# Substitutions in a nanobody against a thioredoxin-like protein

The target is a thioredoxin-like fold domain-containing protein from Caldilinea aerophila.

Target sequence: MKQAAPLQLKVYVTPHCFNCDYAMEIAETVRRRYPHVAVQVIDLSDPQEPRPEIVFATPTYLLNGCVWSLGNPSQQQIEKTFGRVAEHSS

Starting nanobody, the binder, numbered sequentially: DVQLVESGGGSVQAGGSLRLSCAASGRTSSIEAMAWFRQAPGKEREFVVAIGLSDGSTSYADSVKGRFTISVDNAKDTVYLQMNSLKPEDTAVYYCAALAYDPDTGLMPLYWGLGTQVTVSS

A model of the two together, with the target as the first chain:
Amino acid sequence: MKQAAPLQLKVYVTPHCFNCDYAMEIAETVRRRYPHVAVQVIDLSDPQEPRPEIVFATPTYLLNGCVWSLGNPSQQQIEKTFGRVAEHSS
Amino acid sequence: DVQLVESGGGSVQAGGSLRLSCAASGRTSSIEAMAWFRQAPGKEREFVVAIGLSDGSTSYADSVKGRFTISVDNAKDTVYLQMNSLKPEDTAVYYCAALAYDPDTGLMPLYWGLGTQVTVSS
Repeated sequence: MKQAAPLQLKVYVTPHCFNCDYAMEIAETVRRRYPHVAVQVIDLSDPQEPRPEIVFATPTYLLNGCVWSLGNPSQQQIEKTFGRVAEHSS
Repeated sequence: DVQLVESGGGSVQAGGSLRLSCAASGRTSSIEAMAWFRQAPGKEREFVVAIGLSDGSTSYADSVKGRFTISVDNAKDTVYLQMNSLKPEDTAVYYCAALAYDPDTGLMPLYWGLGTQVTVSS
């Protein structure tokens, strides 16, 4: 069985970001619940991590390089986006 | 389907001031954030400042804090950059950018203006 090409979710955070603790929980939840999604948490305080031009604030969620959520998404938005799990057709 | 037009660039002596404008058109009610970037000759484009249109929050690059101020008009379709105490290092093309929600994809693509030149002479 070959998995569909993975979606890439990048979650940009900083150490003094008010909502970034919850963003890390969301990242872990997506990683666990939706194995077809490749999830990265990126800490912008790391000088080796270039800041993408489209990341104006944290937390910011990029889906395949485009802003998907400014701030933390709702559970409904997560399910709507990722709940279409790749399965074999019946 | 968002268009951005910058204006207000020009030449000024060091220590002077300029005010840039960026007028948005098209699906302006979909814009969630706007920003200014700049690119000096031979350098990579760099972030200058952003404003969130829903909450008015701002983020400034360290190199411009205290000298530059972003603001937005009441209709939230024009942003301004007030640039004071200008230095030769501020010489660059200044670009306006916007993140605008697209209901068809659920994503916020980034839109760019064409840029306006700012030149600061010593």

Every structure and effect on binding described here is a computed estimate, presumably a reasonable one, and none has been measured.

Candidate 1. Substituting E32L, L99N, G106S and L107T in the starting binder, the initial baseline, is predicted to diminish binding greatly. In the baseline's CDR3, L99 rests against target F56 and V67, and L107 against target L63, C66 and W68. The candidate has no reliably modelled placement, plausibly because polar side chains replace both leucines on a hydrophobic surface.

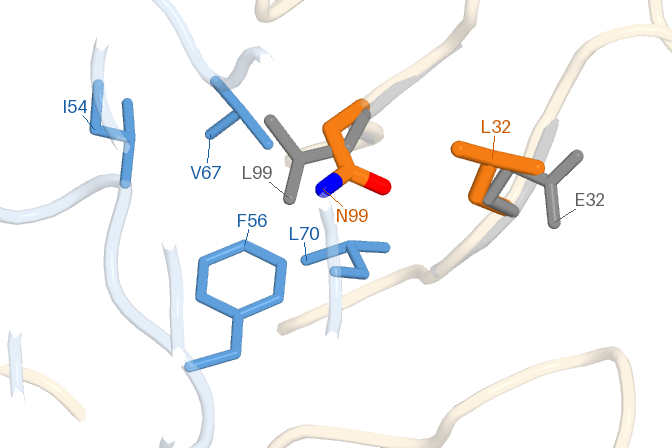
L99N and E32L, overlaid on the earlier pose near target I54, F56, V67 and L70, with old side chains gray, new ones orange and target residues blue. Only one of the repeated predictions is pictured each time, with dashes for its possible hydrogen bonds; the text goes by what most predictions agree on, which may be fewer bonds.

Candidate 2. With E32S, M34F, L99I and L110K, affinity is expected to fall sharply. CDR1 residues 32 and 34 only graze the target in the baseline, whereas L110 in CDR3 lies against target I54 and F56. No dependable complex emerges. Burying a charged lysine there would be costly, though the other substitutions may contribute.

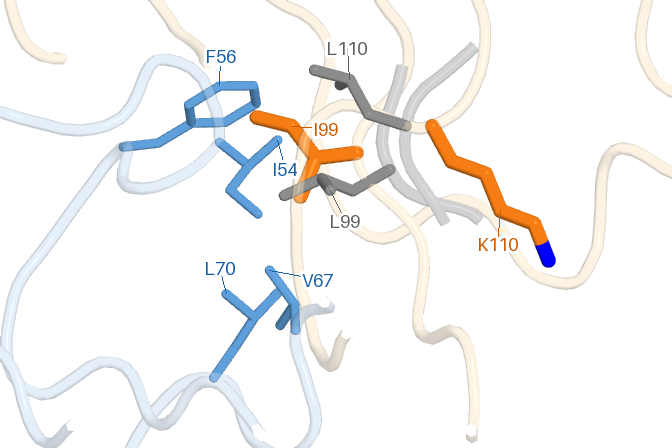
L99I and L110K, overlaid on the earlier pose beside target I54, F56, V67 and L70.

Candidate 3. The predicted effect of G106Y, L107V, P109N and L110A, all in CDR3, is strongly negative. V107 keeps target C66 and W68 but falls short of L63. N109 loses the proline's contact with target C66, and A110 leaves F56 and merely brushes I54. Y106 only skims target W68, K80 and T81, apparently too little to repay the lost hydrophobic packing.

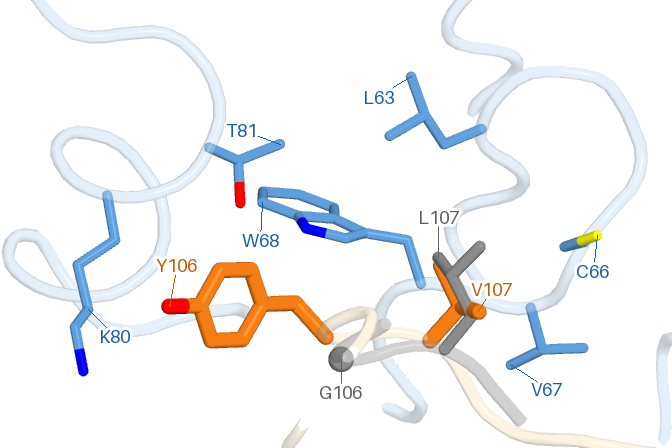
L107V and G106Y with target L63, C66, V67, W68, K80 and T81.

Candidate 4. Together, G52E, L99Y, G106I and L110M are predicted to boost binding, and this becomes the baseline. Y99 retains target F56 and V67, adds I54 and L70, and hydrogen-bonds to the I54 backbone. Tyrosine offers both a broad ring and a polar tip, which suits a hydrophobic patch with an exposed backbone group. I106 reaches target helix residues K80 and T81, while M110 holds only I54. Target F56 gains binder E52 in CDR2 and framework F47 as neighbors but loses A35 and F37, and binder W112 leaves target E53. No single substitution can be credited.

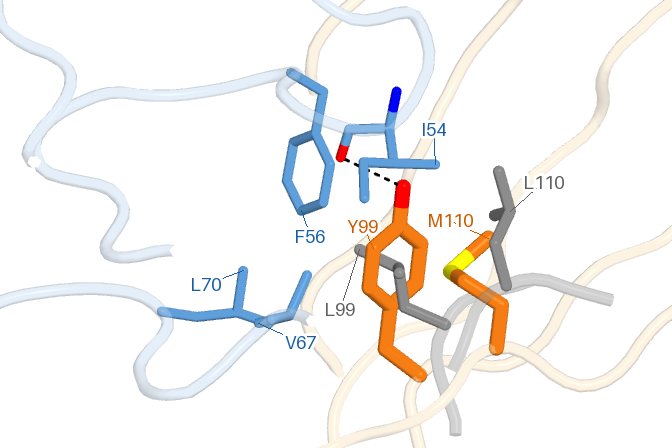
L99Y and L110M with target I54, F56, V67 and L70.

Candidate 5. The pair E52L and Y99R is expected to reduce affinity severely. Both original residues touch target F56, and without them the binder finds no convincing position. Arginine can donate hydrogen bonds, but its charge probably sits poorly among the nonpolar side chains that surround Y99.

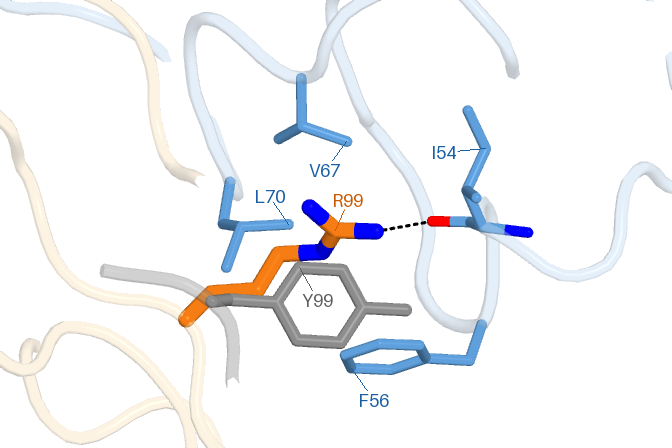
Y99R with target I54, F56, V67 and L70.

Candidate 6. For E52Y, Y99S, L107Y and P109V, the predicted effect is heavily negative. The arrangement of the complex becomes uncertain. Serine likely cannot span the patch that Y99 covers, and tyrosine may crowd the site of L107 on the target's strands. Valine also removes the proline's constraint on CDR3 beside target C66.

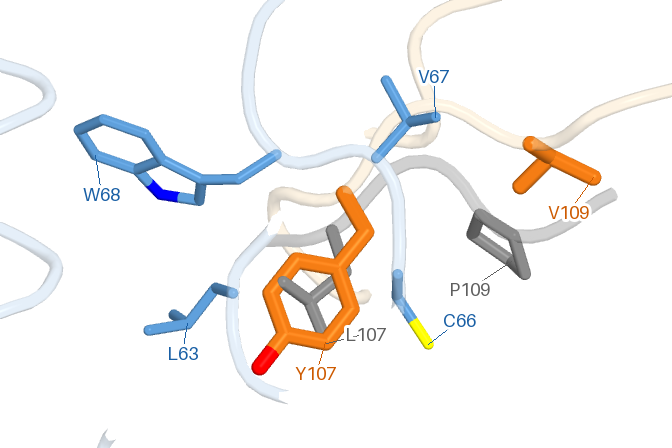
L107Y and P109V with target L63, C66, V67 and W68.

Candidate 7. Combining E52L with P109S is predicted to diminish binding markedly. In the baseline, E52 touches target F56 and P109 touches target C66. The candidate has no trustworthy pose even with Y99 present, so the tyrosine alone seems insufficient. Serine may loosen the loop, but the contacts do not reveal which substitution does the harm.

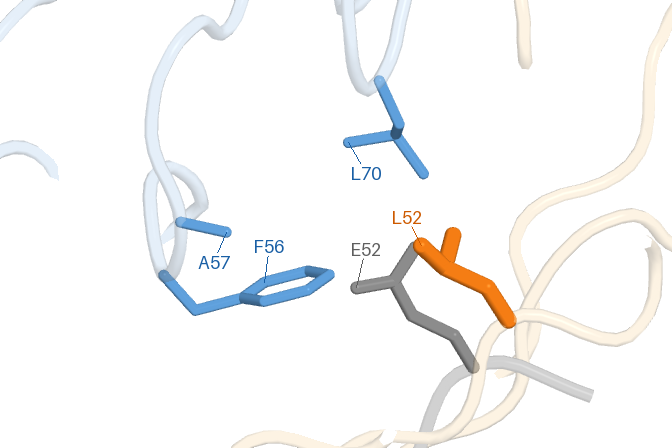
E52L with target F56, A57 and L70.

Candidate 8. S30G and M108I are expected to enhance affinity, and both pass into the baseline. In CDR3, I108 preserves the methionine's backbone-to-backbone hydrogen bond with target V67 and its packing on that residue, while trading target L70 for W68. A β-branched side chain favors an extended backbone, which may steady this pairing with the target strand. Position 30 in CDR1 has no lasting contact before or after, although an indirect contribution remains possible.

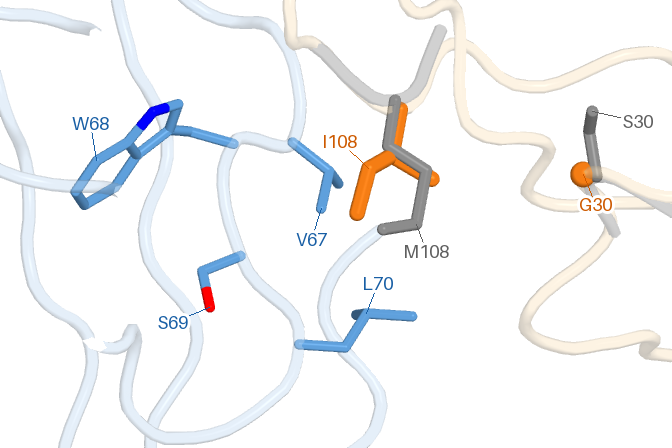
M108I and S30G, with target V67, W68, S69 and L70 drawn.

Candidate 9. S59P with Y99T brings a large predicted loss of binding. S59 in CDR2 only brushes target F56 and A57, but proline could distort the local backbone. Threonine keeps a hydroxyl at 99, yet is probably too short to reach the target I54 backbone or cover the surrounding patch. The complex cannot be modelled with confidence.

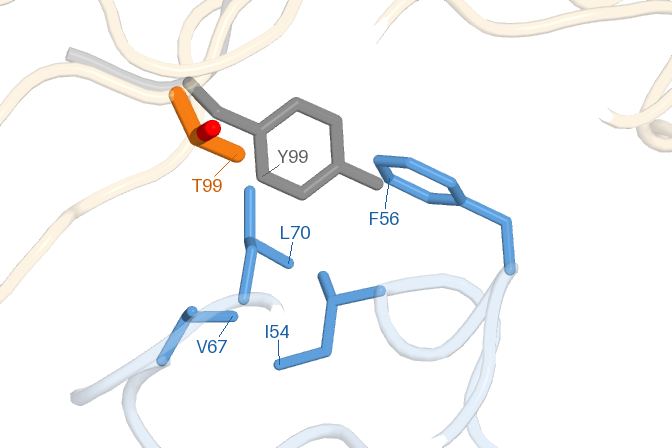
Y99T with target I54, F56, V67 and L70.

Candidate 10. The predicted effect of I106F and M110V is positive, making this the baseline. F106 stays against target K80 and gives up T81, while its backbone gains a hydrogen bond to target Q77. An aromatic ring can lie well along the hydrocarbon stem of a lysine. The compact V110 keeps target I54. Elsewhere, binder I108 adds target S69, W112 regains target E53, and P109 leaves target C66. The gain may come from this resettling of the loop as much as from either side chain.

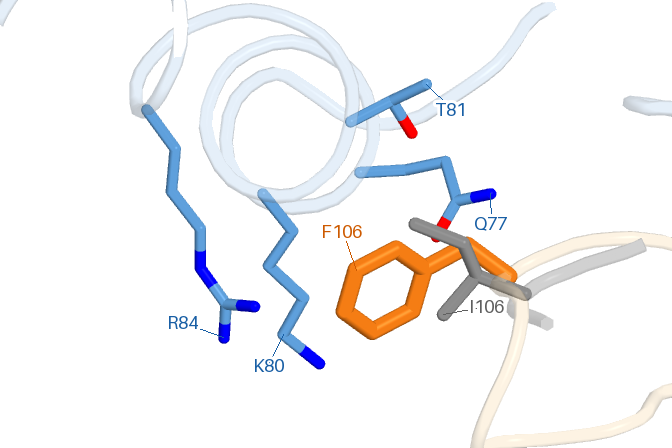
I106F with target Q77, K80, T81 and R84.

Candidate 11. Introducing A33R, Y99R, F106Y and I108L is expected to reduce affinity drastically. No credible binding geometry results. The small A33 in CDR1 sits against target F56, as does Y99, so two long cationic side chains would crowd that ring. This may obscure any effect of the milder substitutions at 106 and 108.

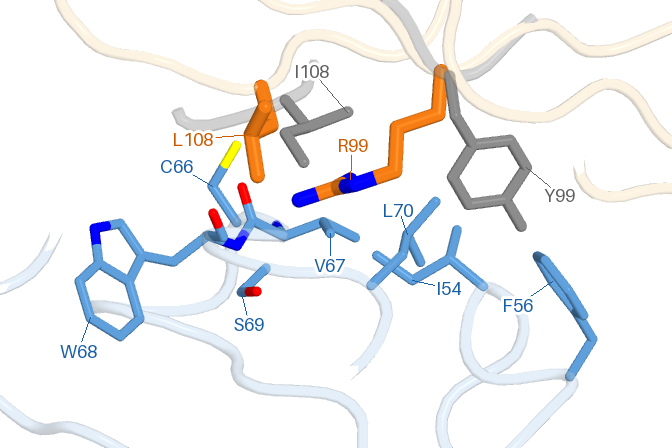
Y99R and I108L, overlaid on the earlier pose near target I54, F56 and C66 through L70.

Candidate 12. A50G and I108P are predicted to diminish binding steeply. Glycine removes the CDR2 methyl group that touches target F56. Proline lacks an amide hydrogen and restricts the backbone, so it could disrupt the pairing of residue 108 with target V67. This remains an inference, since the binder's placement is unresolved.

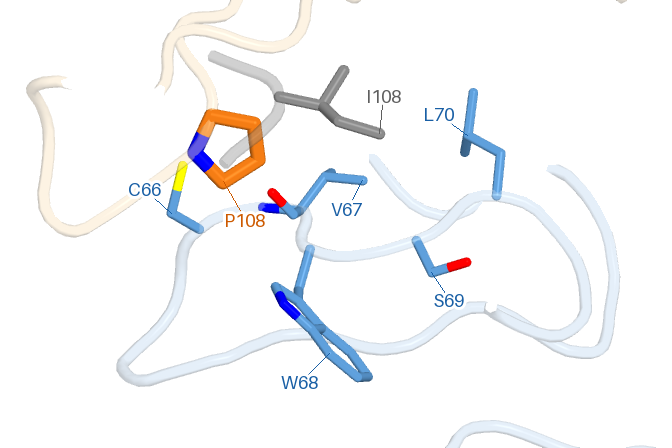
I108P, overlaid on the earlier pose beside target C66, V67, W68, S69 and L70.

Candidate 13. With Y99L and I108F, the predicted effect is strongly negative. L99 still covers target F56, V67 and L70 but loses I54, hydrogen bond included. F108 keeps the backbone pairing with target V67 and exchanges S69 for L70. Target F56 moves from binder F47 and E52 back to A35 and F37, and the bond from binder F106 to target Q77 disappears. Hydrophobic coverage alone apparently cannot make up for the lost hydrogen bonds.

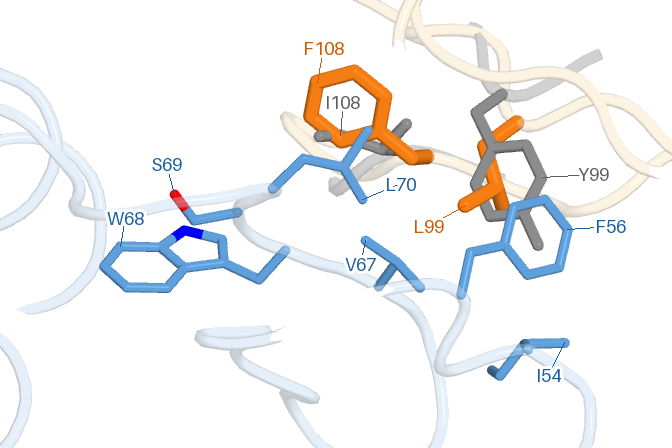
I108F and Y99L with target I54, F56, V67, W68, S69 and L70.

Candidate 14. Y99L and F106G, both returns to starting residues, are expected to reduce affinity substantially. The model offers no firm placement. Leucine lacks the hydroxyl that likely engages the target I54 backbone. Glycine has no side chain to lay on target K80, and its flexibility may unsettle the bond to Q77.

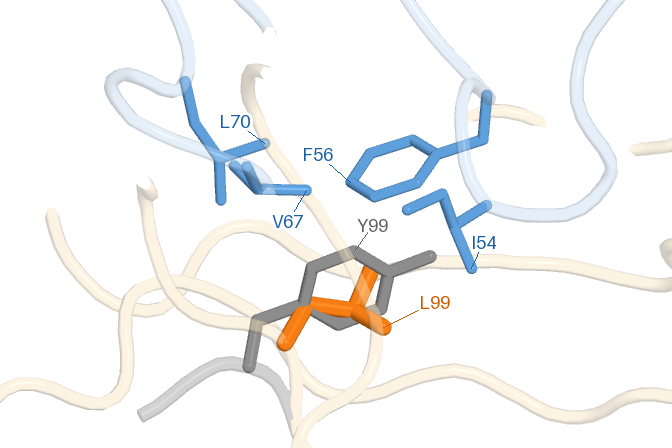
Y99L, overlaid on the earlier pose near target I54, F56, V67 and L70.

Candidate 15. The set E32I, L107P, I108L and V110I is predicted to diminish binding greatly. The baseline contacts of 108 with target V67 and of 110 with target I54 pass to similar side chains, yet no reliable pose remains. Proline at 107 is the likeliest cause, since it removes the leucine that covers target L63, C66 and W68 and constrains the chain next to the backbone pairing.

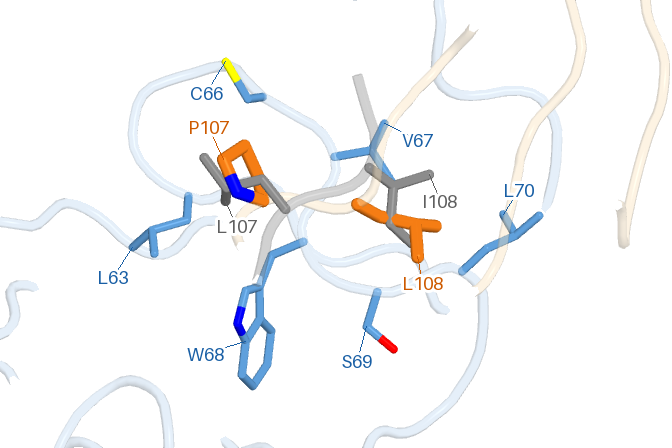
I108L and L107P with target L63, C66, V67, W68, S69 and L70.

Candidate 16. For E32L, S59T, Y99M and F106L, a large drop in affinity is expected. Positions 32 and 59 barely reach the target in the baseline, while Y99 and F106 lay rings on target F56 and K80, respectively. The predicted complex is ill defined, suggesting that aliphatic replacements are inadequate at one or both aromatic positions.

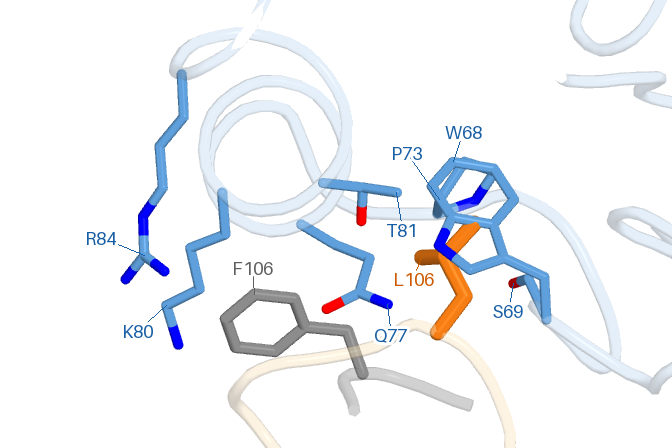
F106L, overlaid on the earlier pose near target W68, S69, P73, Q77, K80, T81 and R84.

Candidate 17. The predicted effect of S59D, Y99G, Y101F and L107F is severely negative. Glycine strips away the side chain at 99, and F101 lacks the hydroxyl with which Y101 in CDR3 presumably makes its hydrogen bond to target Q77. Phenylalanine may also fit poorly where L107 meets target W68. Without a dependable structure, these costs cannot be separated.

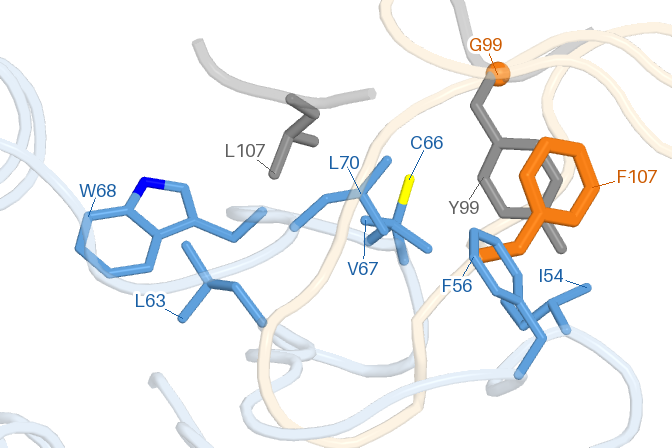
Y99G and L107F, overlaid on the earlier pose near target I54, F56, L63, C66, V67, W68 and L70.

Candidate 18. Restoring starting residues through Y99L and I108M is predicted to diminish binding sharply. The binder shifts on the target, leaving L99 without a stable contact. M108 rests only on target L70 and no longer pairs with V67, while binder E52 leaves target F56. Both residues engage the target in the starting design, so their fit seems to depend on the surrounding sequence.

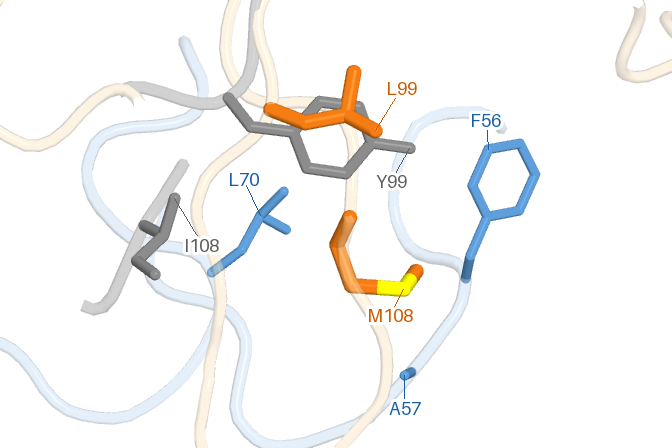
I108M and Y99L with target F56, A57 and L70, the old binder overlaid on the new pose.

The best design overall is candidate 10, which carries S30G, G52E, L99Y, G106F, M108I and L110V relative to the start. It is predicted to bind far better than the starting nanobody, and its interface is modelled with confidence.

Final sequence: DVQLVESGGGSVQAGGSLRLSCAASGRTSGIEAMAWFRQAPGKEREFVVAIELSDGSTSYADSVKGRFTISVDNAKDTVYLQMNSLKPEDTAVYYCAAYAYDPDTFLIPVYWGLGTQVTVSS

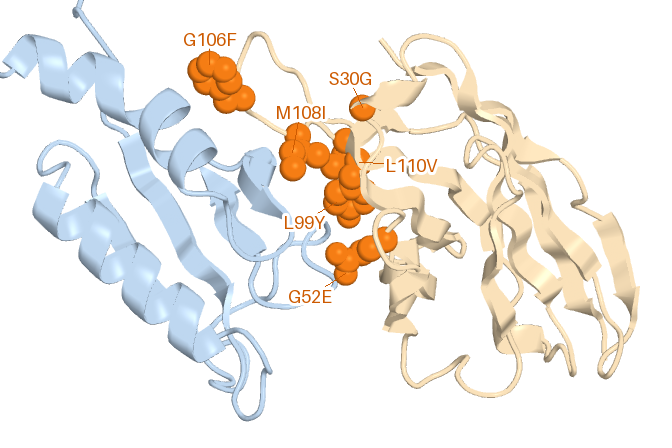
The whole final complex, with the target pale blue, the binder pale orange and side chains that differ from the start as orange spheres.

For this target, the predictions favor a close enclosure of its F56, formed by small binder residues at 33 and 50 together with F47, E52 and Y99. Tyrosine is the preferred residue at 99, where it covers target I54, F56, V67 and L70 and bonds to the I54 backbone. Along the target's strands, the models favor leucine at binder position 107 and isoleucine at 108, whose backbone pairs with target V67. At the target's helix, they favor Y101 and the F106 backbone bonding to Q77, with the F106 ring against K80. A modest hydrophobic residue such as valine at 110 covers target I54, and framework R45 forms a salt bridge with target E53, flanked by binder F37 and W112.

The predictions argue against replacing Y99, placing lysine or arginine on the hydrophobic patch, putting proline at 107 or 108, and giving up P109 or the hydrophobic bulk at 107 and 110. Because every candidate combines substitutions, these preferences are inferred from combinations and are not established for any position alone.